# Shaping a minibinder for the ribonuclease VapC

The target is VapC, a bacterial ribonuclease. Its binding site spans several helices and adjoining loops, where leucine and isoleucine side chains lie among polar groups, notably the amides of glutamine and asparagine.

Target sequence: MKYMLDTNILIYLLKHRPPSVAQRINALPIEDQLCMSFITYAELLKGAERSTRKNAVQQQLNQLTQQVPVLYPIDARICQHYAEQFTRLKLAGTPIGANDLWIACHALAENATLVTHNIREFERVQELSVITWVE

Starting binder sequence: KSRAEEIYEALASSLPPQLREAFRAAYEDLVARYGPQLGYVSQAEAKRQVDRLAAKHKPYIDEQARRTGDPGAADRFGRQFRRKLNLFFLIVQQ

The two are predicted to dock like this:
């Protein structure tokens, strides 16, 4: 299985609050893959830029990316998913946040299950497998 | 209990029994070595410690893997042990 972790899940992991995120990662088969979208990495780096502890946060992010690799798109599939999902959600009158939609479409392009605590927002994205590790 | 102990317990709770003794010994080694500075260990030092502890506990882990009769167990147990230590250092940082 491939799991794409969203920004908030990764923050919960790093803060160890709730501890369930680390416990779920720990219980995964060793063959399962963890990743994050490049959009999520940009959000984490933006947080680091605003921190009074920038160097320490950057070091922690470097460690994080060694355990949870950052994925960058290699073709247009993420863009195709974005155009389709954005149009469908807009016509339905149920838009989602721009960065969240990009993350969802990246998960679709990677055939990944999205791990998020915001199940309600992401379940509106068609064909997306969504779970939470927050208990 | 300390943040480090909280993290250790969370990571230990889902370990196969075969790895729990080695992981506890590794945690105690790190506490003895760094004490209150454990949350401030650099990325480079953490990598060296993971490599050292994996090597130190490899004979024990390999014997536990051999007892399962599964020819892939040694590789899986070794990767699991490293993943736990890497997660520990990642989360314990202050």
């Amino acid at each position: 299985m491939k799991y794409m972790l969203d920004t908030n899940i990764l923050i919960y992991l790093l803060k160890h609050r709730p501890p369930s995120v680390a416990q779920r990662i720990n219980a995964l088969p060793i063959e399962d893959q963890l990743c994050m979208s490049f959009i999520t990495y940009a959000e984490l780096l933006k947080g680091a830029e605003r921190s009074t502890r920038k160097n320490a946060v950057q070091q922690q992010l470097n460690q994080l990316t060694q355990q949870v690799p950052v994925l960058y798109p290699i073709d247009a599939r993420i863009c195709q998913h974005y155009a389709e999902q954005f149009t469908r959600l807009k016509l339905a009158g149920t838009p989602i946040g721009a960065n969240d939609l990009w993350i969802a479409c990246h998960a679709l392009a990677e055939n990944a299950t999205l791990v998020t605590h915001n199940i309600r927002e992401f379940e509106r994205v068609q064909e997306l497998s969504v779970i939470t590790w927050v208990e | 209990k300390s943040r480090a102990e909280e993290i250790y317990e969370a990571l230990a709770s889902s370990l196969p029994p075969q790895l729990r003794e080695a992981f506890r010994a590794a945690y105690e080694d790190l506490v003895a070595r760094y004490g209150p500075q454990l949350g401030y260990v650099s990325q480079a030092e953490a990598k060296r410690q993971v490599d050292r502890l994996a090597a130190k506990h490899k004979p024990y882990i390999d014997e536990q893997a051999r007892r399962t009769g599964d020819p892939g167990a040694a590789d899986r147990f070794g990767r699991q042990f490293r993943r736990k230590l890497n997660l520990f250092f990642l989360i314990v940082q202050q």

The binder has 94 residues and meets the target mainly through helices 1 and 4. All structures and binding outcomes here are computed predictions, and none comes from an experiment. Each step alters the working design, the best one obtained up to that point. Residues belong to the binder unless identified as the target's.

## Step 1

Together, p.Ser13His and p.Leu90Phe are predicted to destabilize the complex greatly. Ser13, in helix 1, only grazes target Gln23, whereas Leu90, in helix 4, nestles among target Leu14, Gln63 and Leu64. A phenyl ring may be too bulky there, but the variant cannot be placed reliably on the target, and the histidine may share the blame. The starting sequence remains the working design.

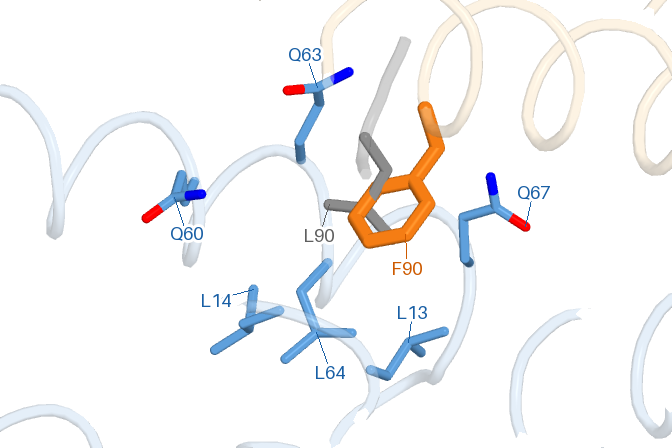
Binder p.Leu90Phe, with the old side chain gray, the new one orange, and target residues including Leu14, Gln63 and Leu64 blue. In every panel, a dashed line is a polar contact in that particular model; the text counts only contacts that most of the models share.

## Step 2

The changes p.Ile91Val and p.Gln93Lys are predicted to weaken binding and are dropped. Ile91, in helix 4, rests against target Leu13 and His16; valine, one carbon smaller, keeps only the histidine contact. In the terminal loop, Gln93 lies against target Gln60, which lysine merely brushes. Looser packing at either position could explain the loss.

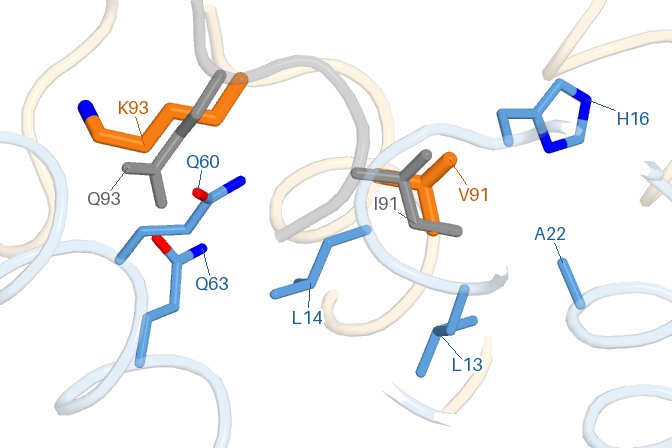
Binder p.Ile91Val and p.Gln93Lys with target Leu13, His16, Gln60 and Gln63.

## Step 3

A large predicted loss follows p.Arg83Asn and p.Phe89Arg, both in helix 4, so neither is kept. Arg83 hydrogen-bonds to the backbone of target Ile25 and Leu28 and leans on target Ile30, while Phe89 scarcely reaches target Gln63. Asparagine is probably too short to replace this arginine, although no dependable model of the new complex emerges.

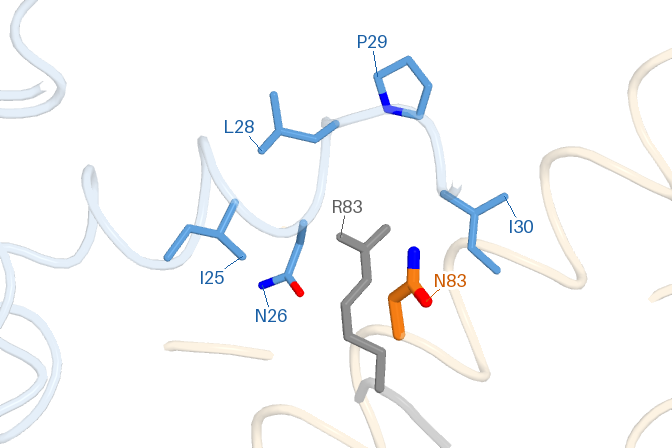
Binder p.Arg83Asn beside target Ile25, Leu28 and Ile30.

## Step 4

With p.Arg3Phe and p.Arg79Asp, binding is predicted to weaken sharply, and the working design stands. Arg3, in helix 1, donates hydrogen bonds to the backbone of target Leu14 and Lys15, which a phenyl ring cannot do. Arg79, in helix 4, lies along target Ile30, and aspartate offers less nonpolar surface. Both explanations are inferences, since the variant's placement is uncertain.

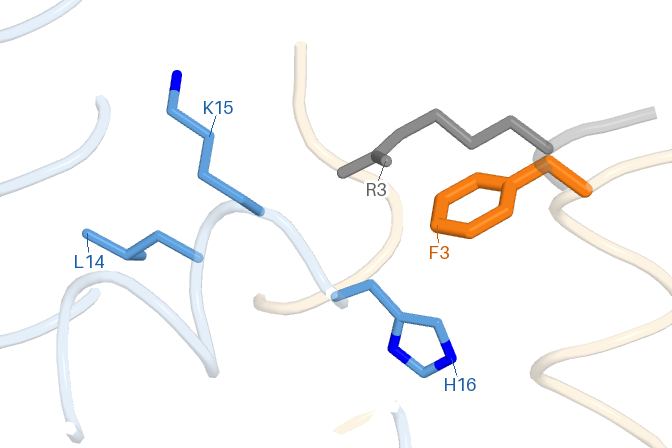
Binder p.Arg3Phe near target Leu14, Lys15 and His16.

## Step 5

Combining p.Glu6Pro with p.Asn86Leu is predicted to destabilize the complex severely, and both are discarded. Glu6 skims target His16 and Arg17, and Asn86, in helix 4, sits against target Gln67. The variant has no trustworthy bound arrangement. Proline, lacking a backbone amide hydrogen, may disrupt helix 1, while leucine may suit its polar neighbor poorly.

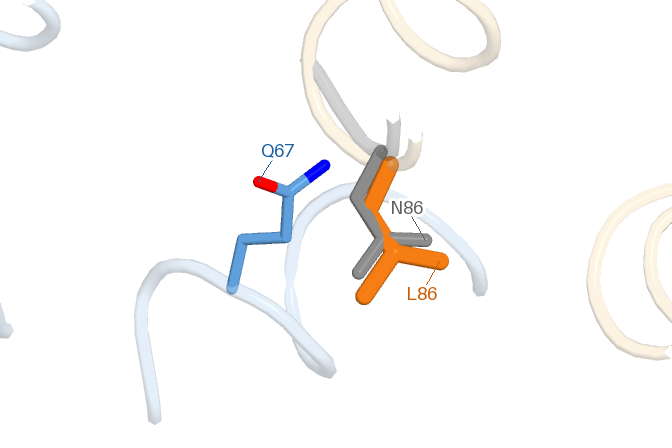
Binder p.Asn86Leu next to target Gln67.

## Step 6

The pair p.Arg79Gln and p.Leu90Met brings a large predicted loss and is set aside. The original side chains cover separate hydrophobic patches, Arg79 at target Ile30 and Leu90 at target Leu14 and Leu64. Flexible methionine may fill the latter less snugly than branched leucine, but the new contacts cannot be modelled with confidence.

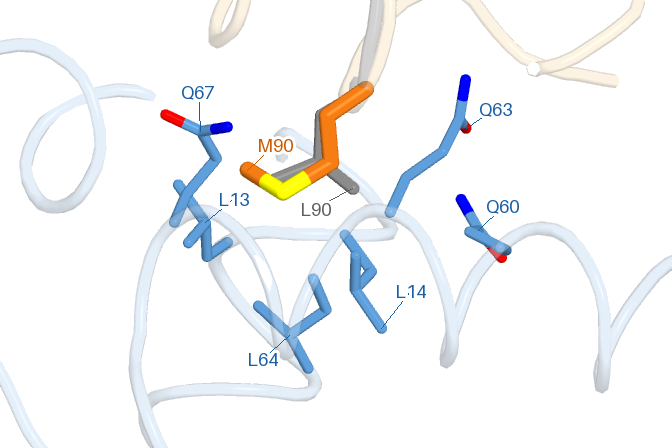
Binder p.Leu90Met among target Leu14, Gln60, Gln63 and Leu64.

## Step 7

The changes p.Gln43Ala and p.Gln94Pro are predicted to strengthen binding, and both enter the working design. In helix 3, Ala43 still meets target Gln63 but gives up glutamine's hydrogen bond to target Gln66. Pro94 preserves the backbone hydrogen bond to target Arg53. Proline may usefully stiffen the chain end, but the contacts themselves do not explain the gain.

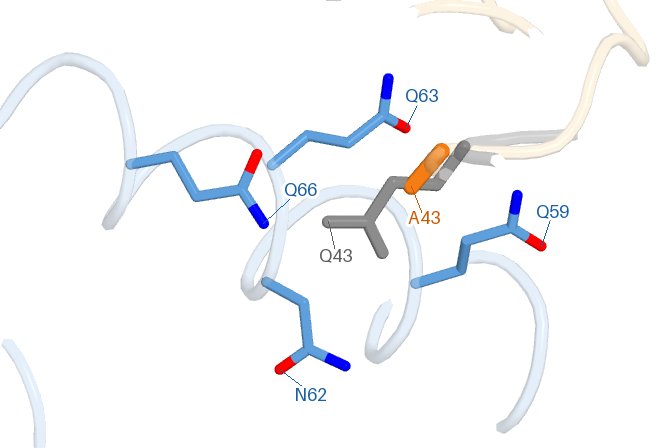
Binder p.Gln43Ala facing target Gln59, Asn62, Gln63 and Gln66.

## Step 8

Introducing p.Arg33Leu and p.Ala46Ser is predicted to weaken binding greatly, so neither is retained. Position 33, in helix 2, has no lasting target contact before or after. In helix 3, Ser46 hydrogen-bonds to target Gln63, which alanine hardly reaches. Meanwhile, Gln93 loses its own bond to that residue and its packing against target Gln60, and Arg3 releases the backbone of target Leu14. The new bond may displace more useful ones.

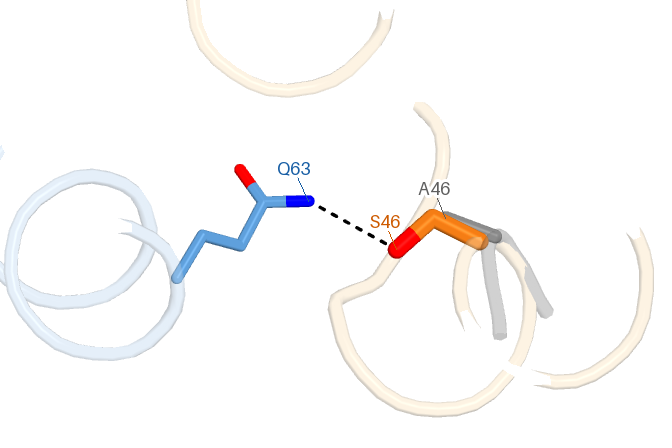
Binder p.Ala46Ser beside target Gln63.

## Step 9

After p.Glu6Asp and p.Ala32Arg, predicted binding is essentially unchanged, and the working design stays as it is. Asp6, like glutamate, only grazes target His16, and position 32 in helix 2 remains outside the interface. These peripheral changes appear tolerated, even though Ser14 loses its hydrogen bond to target Asn26.

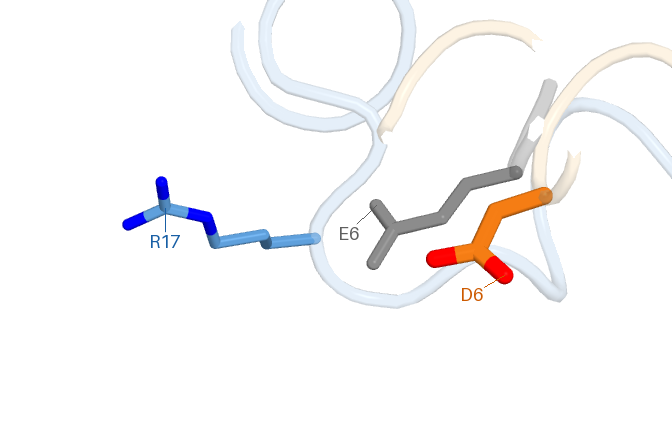
Binder p.Glu6Asp near target Arg17.

## Step 10

Together, p.Ile7Phe and p.Arg76Asn are predicted to destabilize the complex and are not adopted. Ile7, in helix 1, fits against target His16, and Arg76, in helix 4, against target Ile30. Both contacts become marginal, perhaps because the ring has an unsuitable shape and asparagine lacks reach. Bonds gained elsewhere, including one from Arg3 to target His16, apparently fail to compensate.

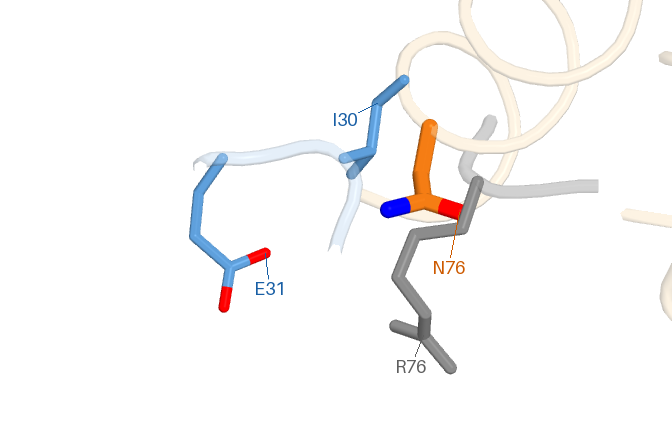
Binder p.Arg76Asn with target Ile30 and Glu31.

## Step 11

The changes p.Ala43Asn and p.Gln93Thr give a predicted loss and are dropped. Asn43 keeps the contact with target Gln63 and adds packing and a hydrogen bond at target Gln59. Thr93, however, gives up glutamine's close contact with target Gln60 and its bond to target Gln63, and the Leu90 backbone releases target Gln60. Shortening residue 93 may cost more than Asn43 supplies.

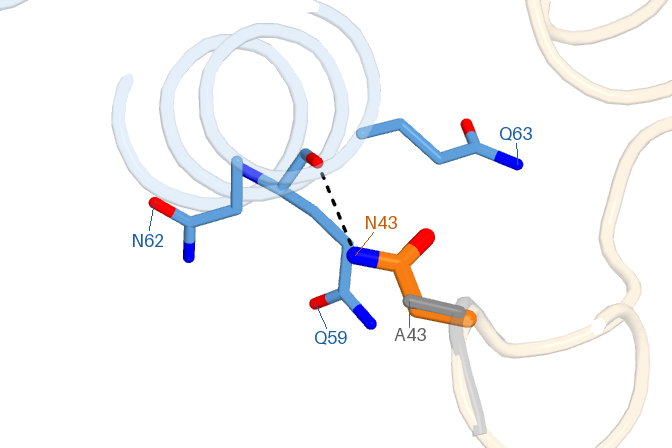
Binder p.Ala43Asn facing target Gln59, Asn62 and Gln63.

## Step 12

With p.Leu87Ala and p.Pro94Thr, the complex is predicted to be far less stable, and neither is kept. Leu87, in helix 4, lightly touches target Ile25 and Asn26, while the Pro94 backbone bonds to target Arg53. Alanine might leave a cavity and threonine might loosen the terminus, but the modelled complex is too uncertain to show either effect.

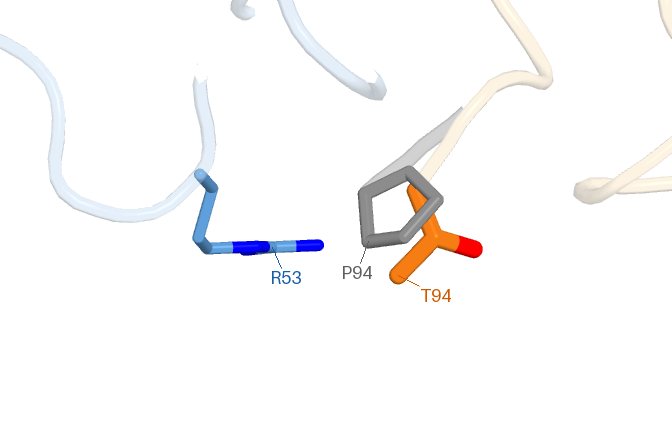
Binder p.Pro94Thr next to target Arg53.

## Step 13

Pairing p.Glu6Met with p.Arg79Leu is predicted to weaken binding, so the working design stands. Met6 stays at the fringe of target His16, and Leu79 rests on target Ile30 as arginine does. Both changes remove a charge, but the contacts offer no clear reason for the loss.

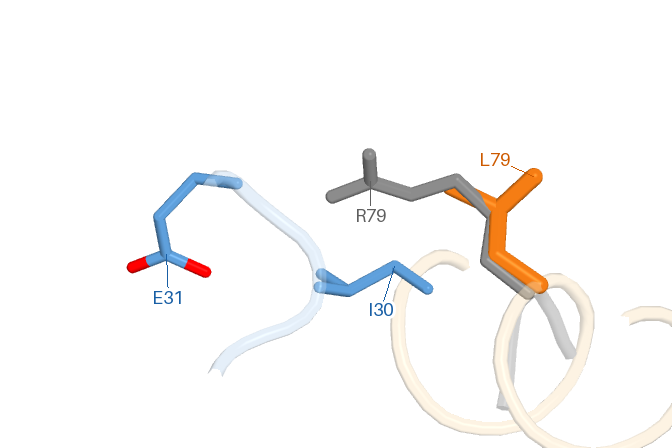
Binder p.Arg79Leu beside target Ile30 and Glu31.

## Step 14

The changes p.Ser14Asp and p.Asn86Gln produce a large predicted loss and are discarded. Ser14, in helix 1, fits against target Asn26 and hydrogen-bonds to it, whereas aspartate makes only glancing contact. Gln86 stays against target Gln67 and adds a backbone hydrogen bond, but Arg3 and Leu90 lose bonds to target Leu14 and Gln60, respectively. A carboxylate, costly to strip of water, may be a poor substitute for the small hydroxyl.

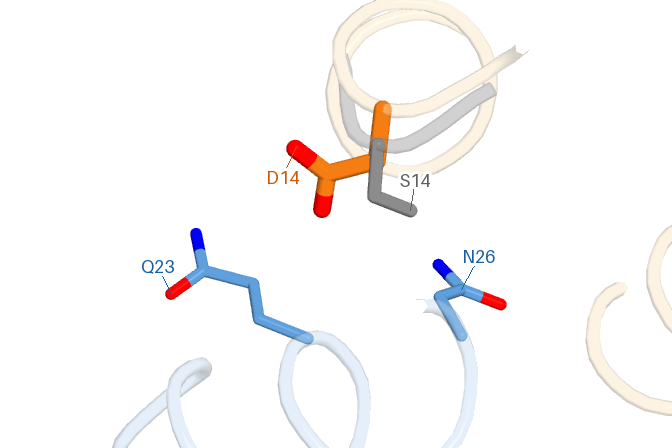
Binder p.Ser14Asp with target Gln23 and Asn26.

## Step 15

Combining p.Arg76Phe and p.Ile91Leu is predicted to destabilize the complex, and neither is retained. Phe76 maintains contact with target Ile30. Leu91 stays on target His16, adding a backbone hydrogen bond, but trades target Leu13 for target Ala22, while Ile7 slips off the histidine. Moving the side chain's branch point may disturb the surrounding fit.

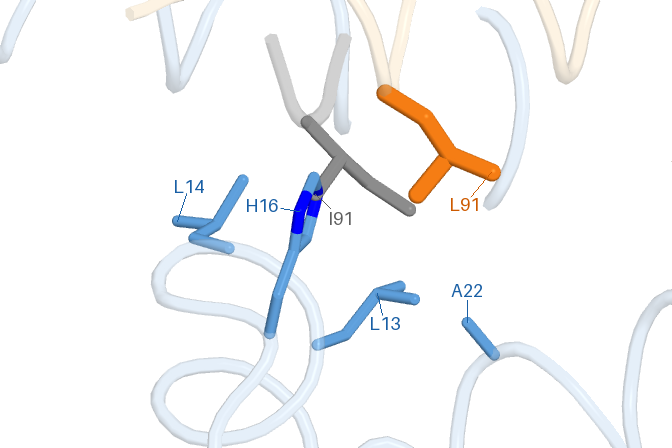
Binder p.Ile91Leu among target Leu13, Leu14, His16 and Ala22.

## Step 16

The pair p.Arg79Phe and p.Arg83Tyr is predicted to weaken binding severely and is set aside. Both arginines flank target Ile30, and Arg83 also bonds to the nearby target backbone. Rigid rings probably cannot reproduce this blend of flexible reach and hydrogen bonding, though the variant yields no reliable binding geometry to inspect.

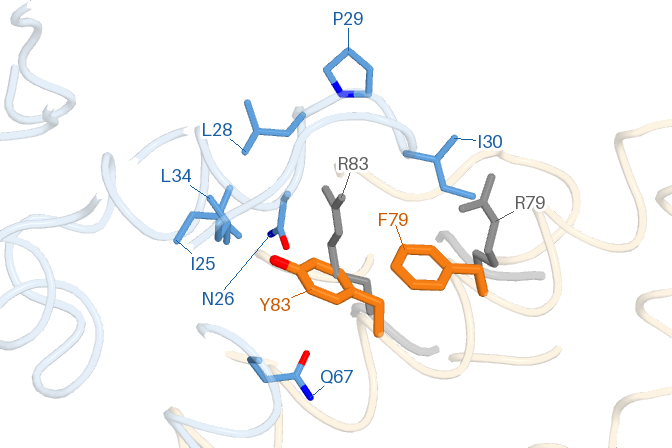
Binder p.Arg83Tyr and p.Arg79Phe near target Ile25, Asn26, Leu28 and Ile30.

## Step 17

Introducing p.Ile7Thr and p.Pro94Gln causes a large predicted loss, leaving the working design unaltered. The smaller, more polar Thr7 loses hold of target His16. Gln94 restores the starting residue and keeps the backbone bond to target Arg53, but Leu90 no longer bonds to target Gln60. Lost packing and a more mobile terminus may both contribute.

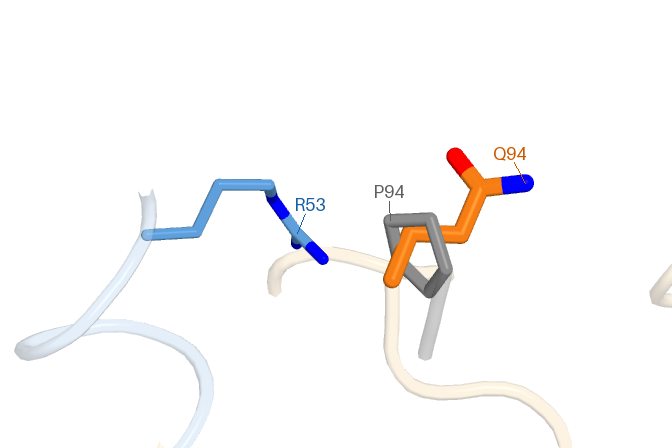
Binder p.Pro94Gln beside target Arg53.

## Step 18

Together, p.Gln37Asp and p.Lys84Ser are predicted to stabilize the complex greatly, and both join the working design. Loop residue 37 makes no persistent target contact in either form. In helix 4, Ser84 keeps a hydrogen bond to target Asn26 but forgoes lysine's packing and its bond to that residue's backbone; Arg83 also releases the backbone of target Ile25.

Helix 1, meanwhile, engages more fully: Leu11 reaches target Ala22, Ser13 hydrogen-bonds to target Gln23, and Ser14 settles against the same glutamine. The smaller residue at 84 may let this helix approach more closely, although its effect cannot be separated from that of Asp37.

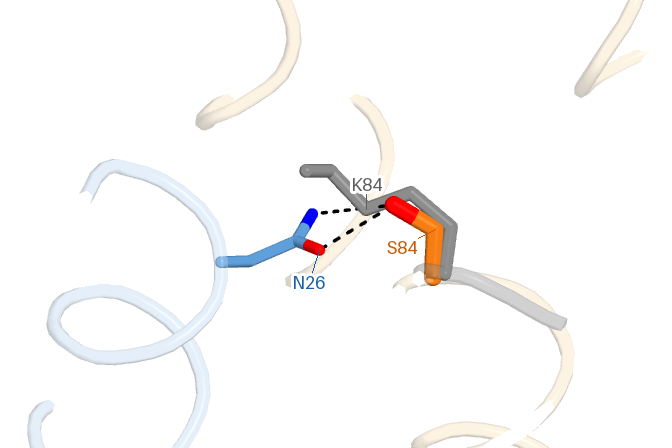
Binder p.Lys84Ser next to target Asn26.

## The resulting design

The best design overall comes from step 18. It carries p.Gln37Asp, p.Gln43Ala, p.Lys84Ser and p.Gln94Pro, and is predicted to bind much more strongly than the starting design, with a confidently modelled interface.

Final binder sequence: KSRAEEIYEALASSLPPQLREAFRAAYEDLVARYGPDLGYVSAAEAKRQVDRLAAKHKPYIDEQARRTGDPGAADRFGRQFRRSLNLFFLIVQP

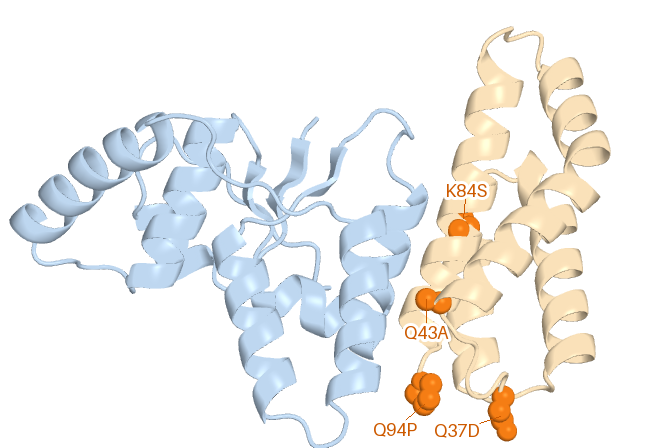
The whole final complex, with the target pale blue, the binder pale orange, and side chains that differ from the start shown as orange spheres.

## What VapC asks of a binder

Because the changes come in pairs, preferences at single positions remain inferences. The predictions favor branched aliphatic side chains of closely matched shape: Leu90 against target Leu14 and Leu64, Ile91 against target Leu13 and His16, Ile7 against that same histidine, and Leu87 against target Ile25. Around them, they favor arginine, with Arg3 and Arg83 bonding to the target backbone and Arg76, Arg79 and Arg83 surrounding target Ile30.

Near target Gln23 and Asn26, the preferred design uses the small hydroxyl side chains of Ser13, Ser14 and Ser84, the last introduced alongside Asp37. It also has a compact Ala43 against target Gln63, retains Gln93, and presents the backbone of Pro94 to target Arg53.

The predictions argue against resizing or reshaping the aliphatic residues, replacing the interface arginines, placing a carboxylate at position 14, or putting proline within helix 1. They also disfavor adding a hydrogen bond at the expense of neighboring contacts.